# Reshaping a nanobody against an ankyrin repeat protein

A lone phenylalanine sits in one of the loops that, together with neighbouring helices, form the binding site on this ankyrin repeat protein from the hookworm family Ancylostomatidae. All structures and binding outcomes here came from computer models, not measurements.

Target sequence: MRGERSASKTSDEPPTEHQCSDALIAARLGHPNCLLRMSAEQLLQKDSLGETAMHKAARAKDYALAKLLLEKAPILRELTSLCGETPAHIAVAVGDDRIVELLLSGKTKDTLKAALTRDVNGTSVLIASVAHGNNKIALWLLKRFGKELASLPNVCKMTALHVAAAQANLDYIKNAIKCDPKSVDTRDVFGCTPCAYAVQGGNIYALRYLVEKAHAEISSVSCRADDGSTSSYHL

Starting nanobody: QVQLQESGGGLVQAGGSLRLSCAVSGIIFRRYAVYWYRQAPGKQRELVAIITAIGGKKYADSAKGRFTISRDNTKNTVYLQMDNLKPEDTAVYYCNADNIGLSYWGQGTQVTVSS

This is the structural model for those sequences.
């Protein structure tokens, strides 16, 4: 009897019994048993982008893998890539609510550090979530971390409110103003307020809300240098 | 209508130099950070260098000391000067412009370093 398609016997590797030498390979191939055998320290390995297995799990929207990794090596929630991104930055960009909550719902210093981390361009998870249109995530972050997160600017001093105004994101605008009413007139390095971005985007309903309900100063529809000089800035 | 166009790639002998350019249109360039990435056949894309909107620079370990990123806001162009090139630098090089987590990619330019 040859039952035997001997093809199975010529298989190069048994999938569940091989041991990956490398957390990034194990995460890419979806080999949780290999990851379970690794030490917490082995799980901290970074690839050529500076990304860990947790960054890869977030990009793949693999909640089960992300949960396993976080249980074995909690520090993974706060480790950053070469671009300064935490795994949460990637999770908000791809729009995975469950991984965002997994990474940021705890009450530890590591959770707060991860939530307040800005990438190399100063982009916070809140700015990124608004920019990607992931409003459920953005509002969850705003509710959980409040003004401390919402006020974090990028390197150009833009906040998530500036981004929301440029994108006509009225839902975020309403909630951000409720959280921090004074943010309505914040100027970035180009002298531009949220209103100025709403005007440049032609976002009439966002502009109307900012002026009429959020009490933005009428002069805020133009961009101005902070030193009193007038200059033209463009979005 | 945003366009990023890489140029300056080509064939060069080991030890030589190339200068890559990334010309950008359709955005307000001075607000954007620009990244250079590279990808060799069969390998994952890797970061090479970053220049932020306000001129801050960061390099991957493989590029430090050999590559220099710069920008000219009057020409809406970012440059990557690559010196002392090695066969390991052979890859397609891509520029990426990013503001606030929203990014645009170029088509890439081939760099080939012969031994």
């Amino acid at each position: 009897m040859r039952g035997e398609r001997s093809a199975s016997k010529t298989s190069d590797e048994p999938p569940t019994e091989h041991q990956c030498s490398d957390a990034l390979i194990a995460a890419r191939l979806g080999h949780p048993n290999c990851l379970l055998r690794m030490s917490a320290e082995q799980l901290l390995q970074k690839d050529s982008l500076g990304e860990t297995a947790m960054h890869k799990a977030a990009r793949a929207k693999d909640y089960a893998l992300a949960k396993l990794l976080l249980e074995k090596a909690p520090i993974l929630r706060e480790l950053t890539s070469l671009c300064g991104e935490t795994p949460a930055h990637i999770a908000v960009a791809v729009g995975d609510d469950r991984i965002v909550e997994l990474l940021l719902s705890g009450k530890t210093k590591d959770t707060l550090k991860a939530a307040l981390t800005r990438d190399v361009n100063g982009t916070s998870v809140l700015i990124a979530s608004v920019a990607h249109g992931n409003n459920k995530i953005a509002l969850w972050l705003l509710k959980r971390f409040g003004k401390e997160l919402a006020s974090l600017p990028n390197v150009c001093k833009m906040t998530a409110l500036h981004v929301a105004a440029a994108q006509a994101n009225l839902d975020y605008i309403k909630n951000a103003i409720k959280c921090d009413p004074k943010s309505v007139d914040t100027r970035d390095v180009f002298g531009c307020t949220p209103c100025a971005y709403a005007v440049q985007g032609g976002n009439i309903y966002a502009l109307r809300y900012l002026v009429e309900k959020a009490h933005a100063e009428i002069s805020s529809v133009s961009c101005r240098a902070d030193d009193g000089s007038t200059s033209s800035y463009h979005l | 209508q945003v366009q990023l166009q890489e140029s300056g790639g080509g064939l060069v002998q080991a030890g030589g130099s190339l200068r890559l350019s990334c010309a950008v249109s359709g955005i307000i360039f001075r607000r954007y950070a620009v990244y250079w990435y590279r990808q060799a056949p069969g390998k994952q894309r890797e970061l090479v260098a970053i220049i932020t909107a306000i001129g801050g620079k960061k390099y991957a370990d493989s590029a430090k000391g050999r590559f220099t990123i710069s920008r000219d806001n009057t020409k809406n162009t970012v440059y990557l000067q690559m010196d002392n090139l090695k066969p390991e630098d052979t890859a397609v090089y891509y520029c990426n412009a990013d503001n606030i987590g929203l990014s645009y990619w170029g088509q890439g330019t081939q760099v080939t370093v012969s031994s």

Residues are numbered sequentially along each chain, without an antibody numbering scheme. Each design was built on and compared with the baseline, the best design up to that point.

## 1. Design R30S/A33S

Under R30S/A33S, the predicted affinity hardly moved. In the binder's CDR1, R30 had rested against that phenylalanine, target F190, which the shorter serine only grazed. S33 hydrogen-bonded to target N121, where alanine had made little contact, while binder I50 lost contact with target C83. Gains and losses may have cancelled, and the starting nanobody remained the baseline.

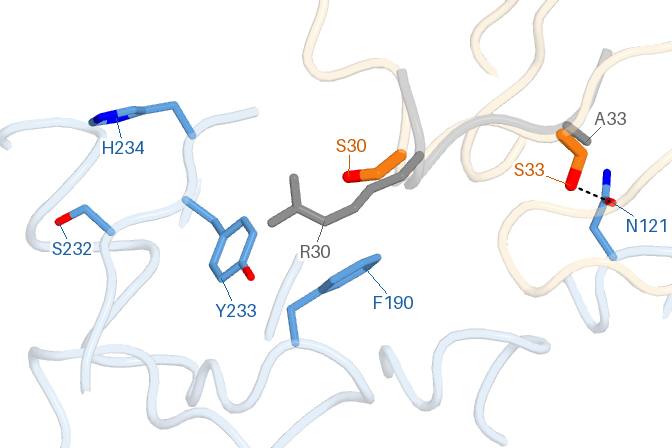
R30S/A33S near target N121 and F190, with old side chains gray, new ones orange and target residues blue. In every panel, a dashed line is a polar contact in that particular model; the text goes by what most predictions agree on, which may be fewer bonds.

## 2. Design I54L/I100G

For I54L/I100G, the predicted call was weaker binding. I54 in CDR2 had touched target V155, and I100 in CDR3 had lain against the hydrophobic target residues I127, A131 and V163. The variant could not be placed reliably. Glycine removes a side chain and loosens the backbone, but either substitution could have been responsible, and neither was kept.

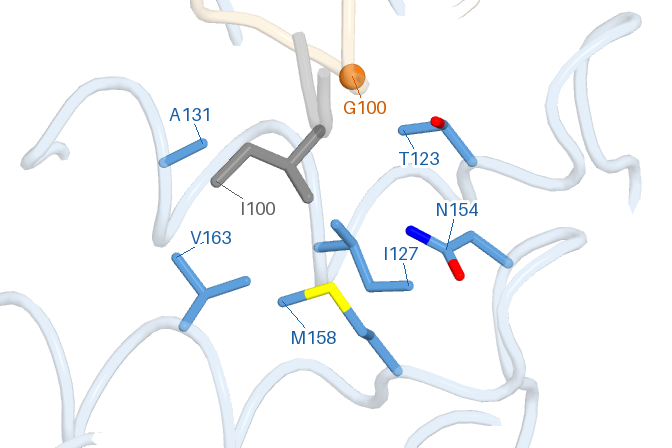
I100G beside target I127, A131 and V163.

## 3. Design I100A

The I100A variant, modelled with the target, was seemingly a stronger binder. Alanine only brushed isoleucine's former partners, along with target T123 and A128. Elsewhere, binder I28 gained target Y233, and I50 lost C83. Lighter contact does not itself explain the gain, though a smaller side chain may have let CDR3 settle more comfortably. This became the baseline.

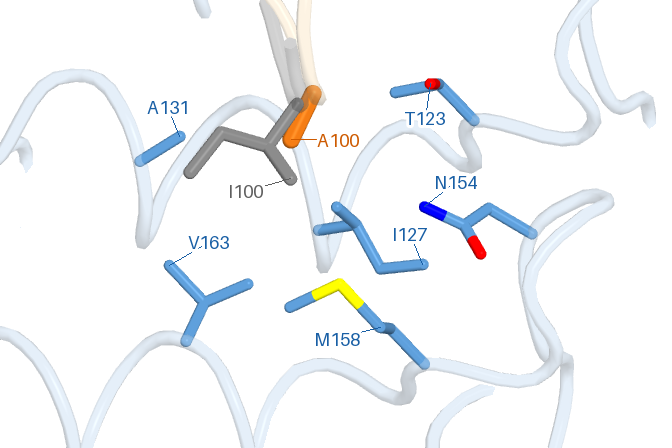
I100A among target T123, I127, A131 and V163.

## 4. Design I50K/K58H

With I50K/K58H, the expected affinity fell sharply. Both CDR2 residues had touched target V120, and K58 had also hydrogen-bonded to the backbone of target L82. No dependable pose emerged. Lysine may have put a charge against a greasy surface, or histidine may have been too short to preserve the bond. The baseline stayed.

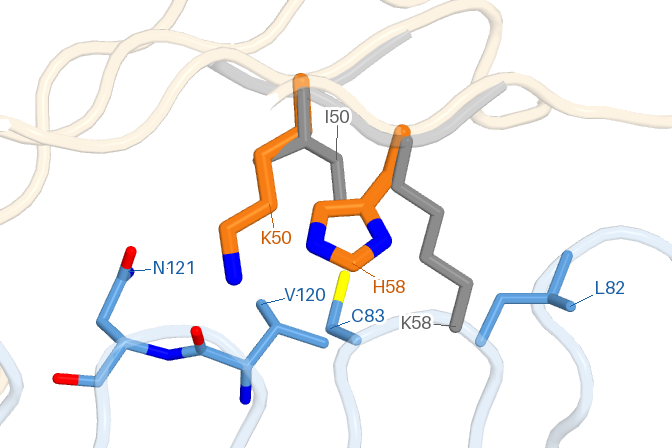
I50K/K58H laid onto the earlier pose, near target L82, C83 and V120.

## 5. Design D98A/G101N

D98A/G101N drew a prediction of much weaker binding. In CDR3, D98 had only skimmed target N121, whereas the G101 backbone had hydrogen-bonded to target H132. The new pose was uncertain. Glycine fits tight spaces and unusual backbone angles, so asparagine may have disturbed that bond, although D98A could also have mattered. Both were dropped.

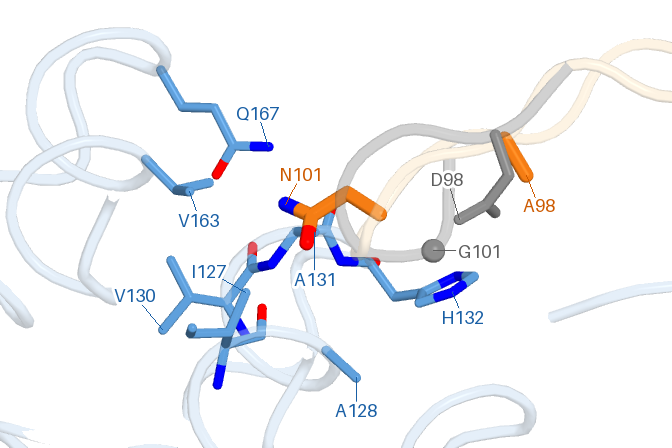
D98A/G101N laid onto the earlier pose, near target I127, A131 and H132.

## 6. Design A53L

Modelled in the complex, A53L appeared to be a far weaker binder. The CDR2 alanine had just reached target C156, and with leucine the model found no convincing placement. Because this substitution came alone, it suggested that the position had little room for a bulky side chain. Alanine was retained.

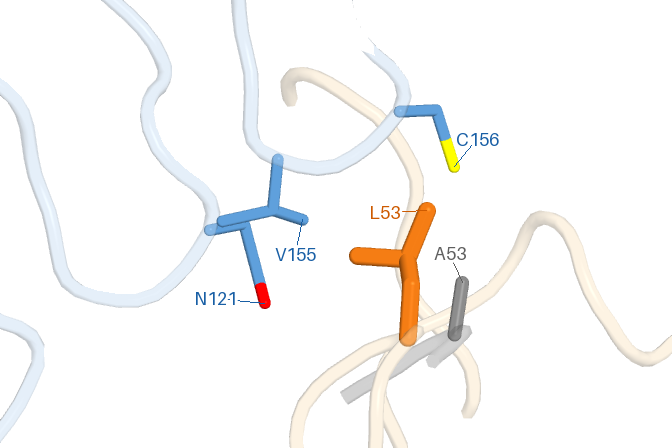
A53L next to target N121, V155 and C156.

## 7. Design R30L/S103T

Under R30L/S103T, the computed affinity dropped steeply, and the pair was discarded. In the baseline, R30 lay against target F190 and formed a salt bridge with target D226, while S103 in CDR3 had no lasting partner. The variant's pose was unresolved. Leucine cannot form that bridge, but serine had been tolerated here in design 1, so the lost charge was an incomplete explanation.

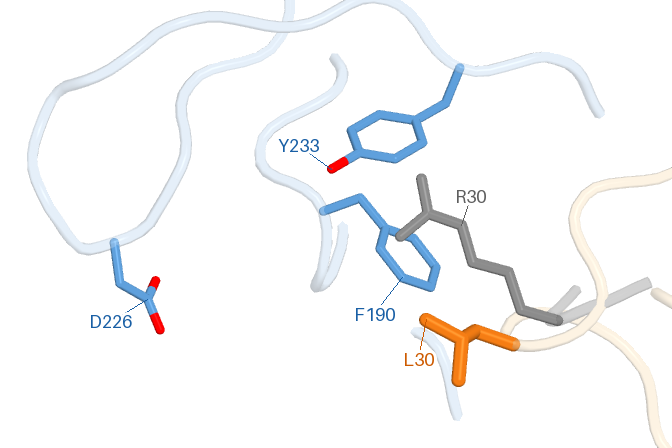
R30L near target F190, D226 and Y233.

## 8. Design R31S/Y35W

The modelled verdict on R31S/Y35W was much worse binding. In CDR1, R31 had leaned on target F190 and Y197 and hydrogen-bonded to the H234 backbone. Y35 had touched target C83 and hydrogen-bonded to N121. No trustworthy complex resulted. Serine lacks arginine's reach, and tryptophan is bulkier than tyrosine and has no hydroxyl, so either could have done harm. The baseline was unchanged.

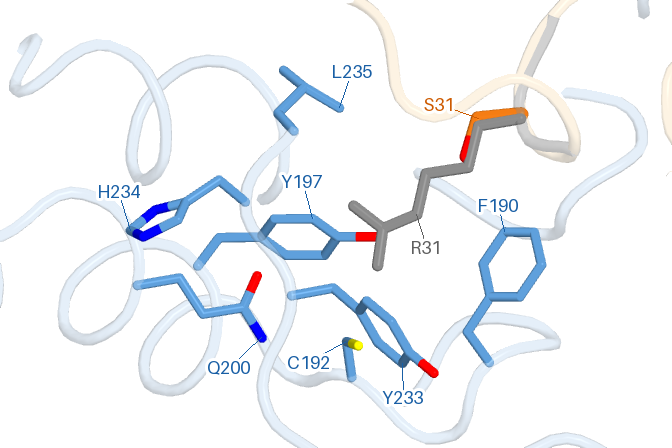
R31S laid onto the earlier pose, near target F190, Y197 and H234.

## 9. Design I28P/Y35G

The I28P/Y35G variant seemed to bind more weakly in the model and was set aside. In CDR1, proline kept isoleucine's contacts with target H234 and L235 but lost Y233. Glycine gave up tyrosine's contacts with target C83 and N121. Binder D98 gained a hydrogen bond to N121, but also approached the similarly negative target D119. Lost packing and repulsion plausibly outweighed the new bond.

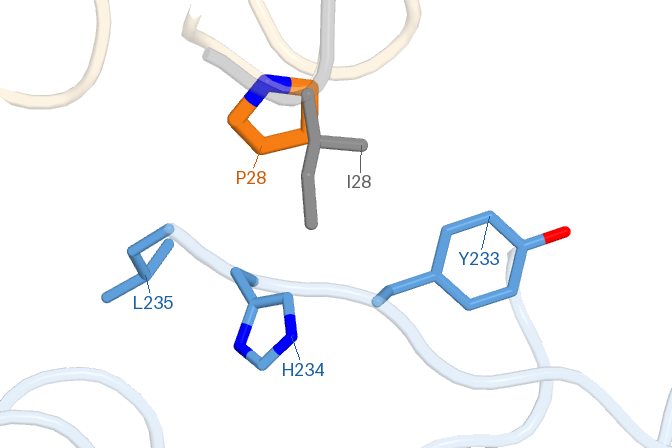
I28P alongside target Y233, H234 and L235.

## 10. Design I54F

With I54F, the predicted affinity moved far downward. Isoleucine had sat against target V155, whereas the phenylalanine variant had no reliable pose. Both side chains are hydrophobic, so the likely trouble was fitting a large, rigid ring at this spot in CDR2. It was not carried forward.

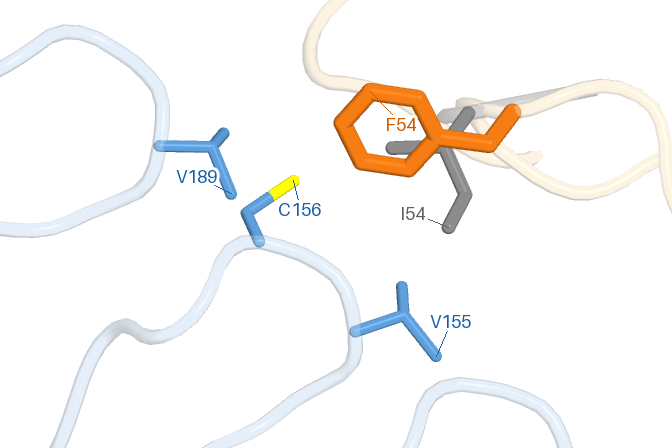
I54F near target V155, C156 and V189.

## 11. Design R30H/G101S

For R30H/G101S, the computed call was far weaker binding. The baseline's R30 contacts with target F190 and D226, and its G101 bond to target H132, gave way to an uncertain pose. Histidine is shorter than arginine and mostly neutral. A second setback involving G101 hinted that glycine mattered, though it was never changed alone. Neither substitution was kept.

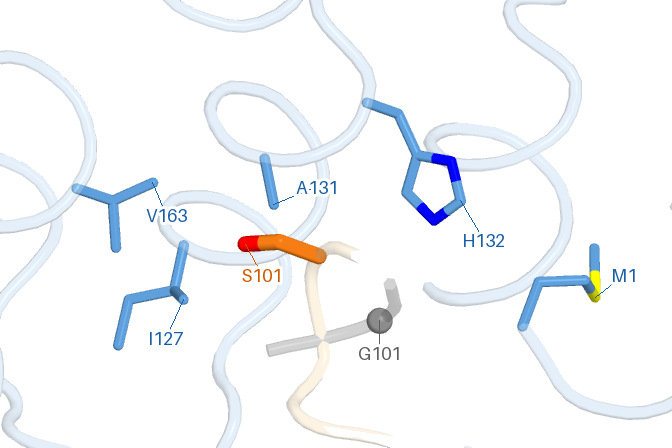
G101S laid onto the earlier pose, near target I127, A131 and H132.

## 12. Design A53S/N99L

Modelled against the target, A53S/N99L was seemingly a much stronger binder and became the baseline. Where A53 had grazed target C156, serine hydrogen-bonded to target N121 through both backbone and side chain. In CDR3, N99 had only brushed target N154 and L235, while leucine nestled against M158 and L235. Each side chain appeared to suit its neighbours, one polar and one hydrophobic, but their contributions were not separated.

Other contacts shifted too. Binder V2, A33 and I50 picked up target H234, N121 and C83, respectively. Binder I28 lost Y233 and H234, and Y35 lost its bond to N121.

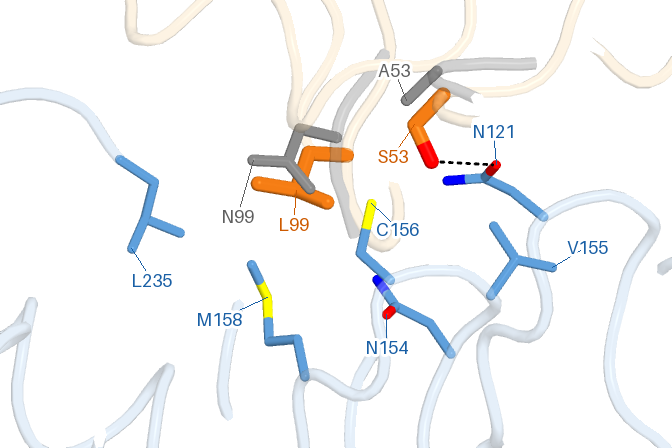
A53S/N99L among target N121, C156, M158 and L235.

## 13. Design I54F/A100Y

Under I54F/A100Y, the expected affinity fell a long way, and the binder adopted a different pose. F54 had no persistent replacement for isoleucine's contact with target V155. Alanine at position 100 had touched target I127, whereas tyrosine met M158, V163, A166 and Y197. These contacts did not rescue the design, and since I54F had already fared badly alone, tyrosine's own effect was unclear. The baseline held.

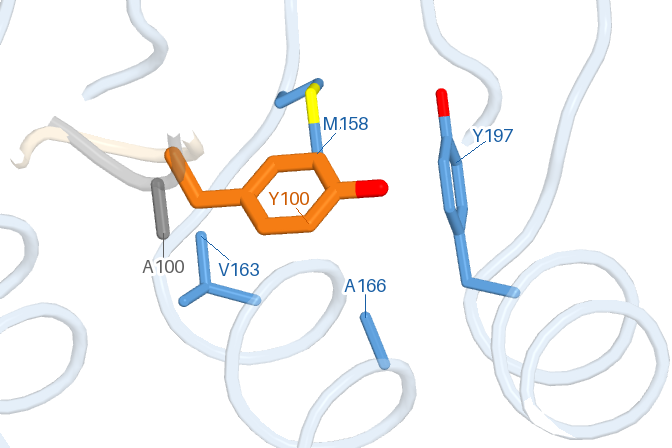
A100Y near target M158, V163, A166 and Y197, with the old binder laid onto the new pose.

## 14. Design I54L/S103K

I54L/S103K earned a prediction of stronger binding, and both substitutions were kept. Leucine traded isoleucine's contact with target V155 for C156. Lysine formed a salt bridge with target E85, where serine had lacked a steady partner. Binder D98 also came near E85, a repulsion that the lysine may have offset. Neither substitution was tested alone, but leucine's acceptance here made I100G the likelier culprit in design 2.

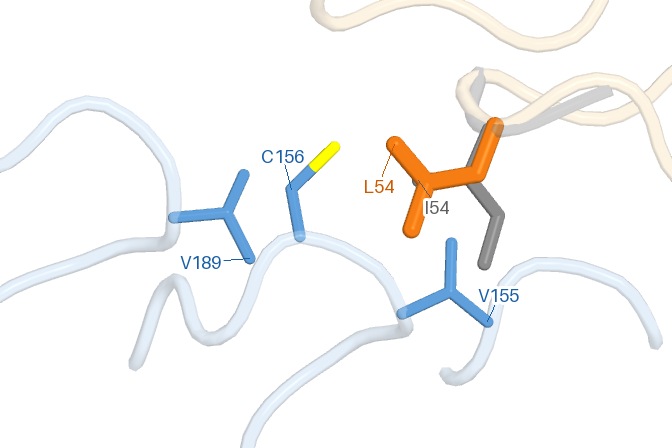
I54L near target V155, C156 and V189.

## The best design

Design 14 was the best overall, carrying A53S/I54L/N99L/I100A/S103K. Its interface was modelled with confidence, and it was predicted to bind far better than the starting nanobody.

Final nanobody: QVQLQESGGGLVQAGGSLRLSCAVSGIIFRRYAVYWYRQAPGKQRELVAIITSLGGKKYADSAKGRFTISRDNTKNTVYLQMDNLKPEDTAVYYCNADLAGLKYWGQGTQVTVSS

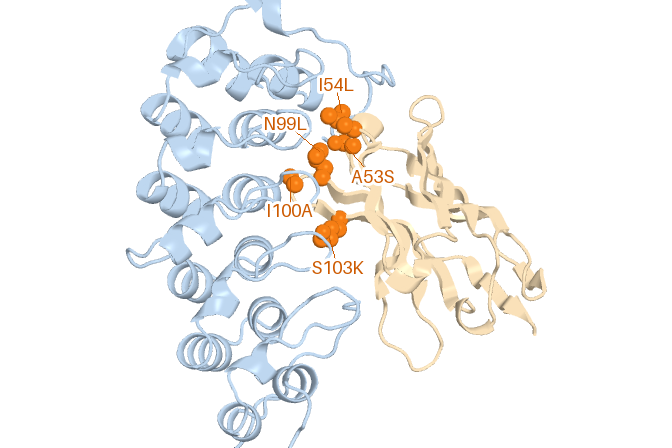
The final complex, with the target pale blue, the binder pale orange and side chains that differ from the start as orange spheres.

## What this target wants from a binder

In CDR3, the predictions favored alanine over isoleucine at position 100, by the target's I127 helix. The best design also had a hydrophobic leucine at 99 against target M158 and L235, glycine at 101 bonding to H132, and a positive lysine at 103 facing E85. In CDR2, they favored a small polar serine at 53 for target N121 and an aliphatic side chain at 54 near V155 and C156. Of these gains, only I100A was isolated.

The predictions also favored keeping the surrounding contacts, on evidence from paired substitutions. Binder R31 reached target Y197 and Q200, Y35 and I50 covered C83 and V120, and K58 bonded to the L82 backbone. R30 lay on target F190, although serine there was tolerated alongside A33S.

The clearest things to avoid were leucine at 53 and phenylalanine at 54, each predicted to weaken binding greatly on its own. More tentatively, the models argued against glycine or tyrosine at 100, any side chain at 101, a charge at 50, and replacing Y35.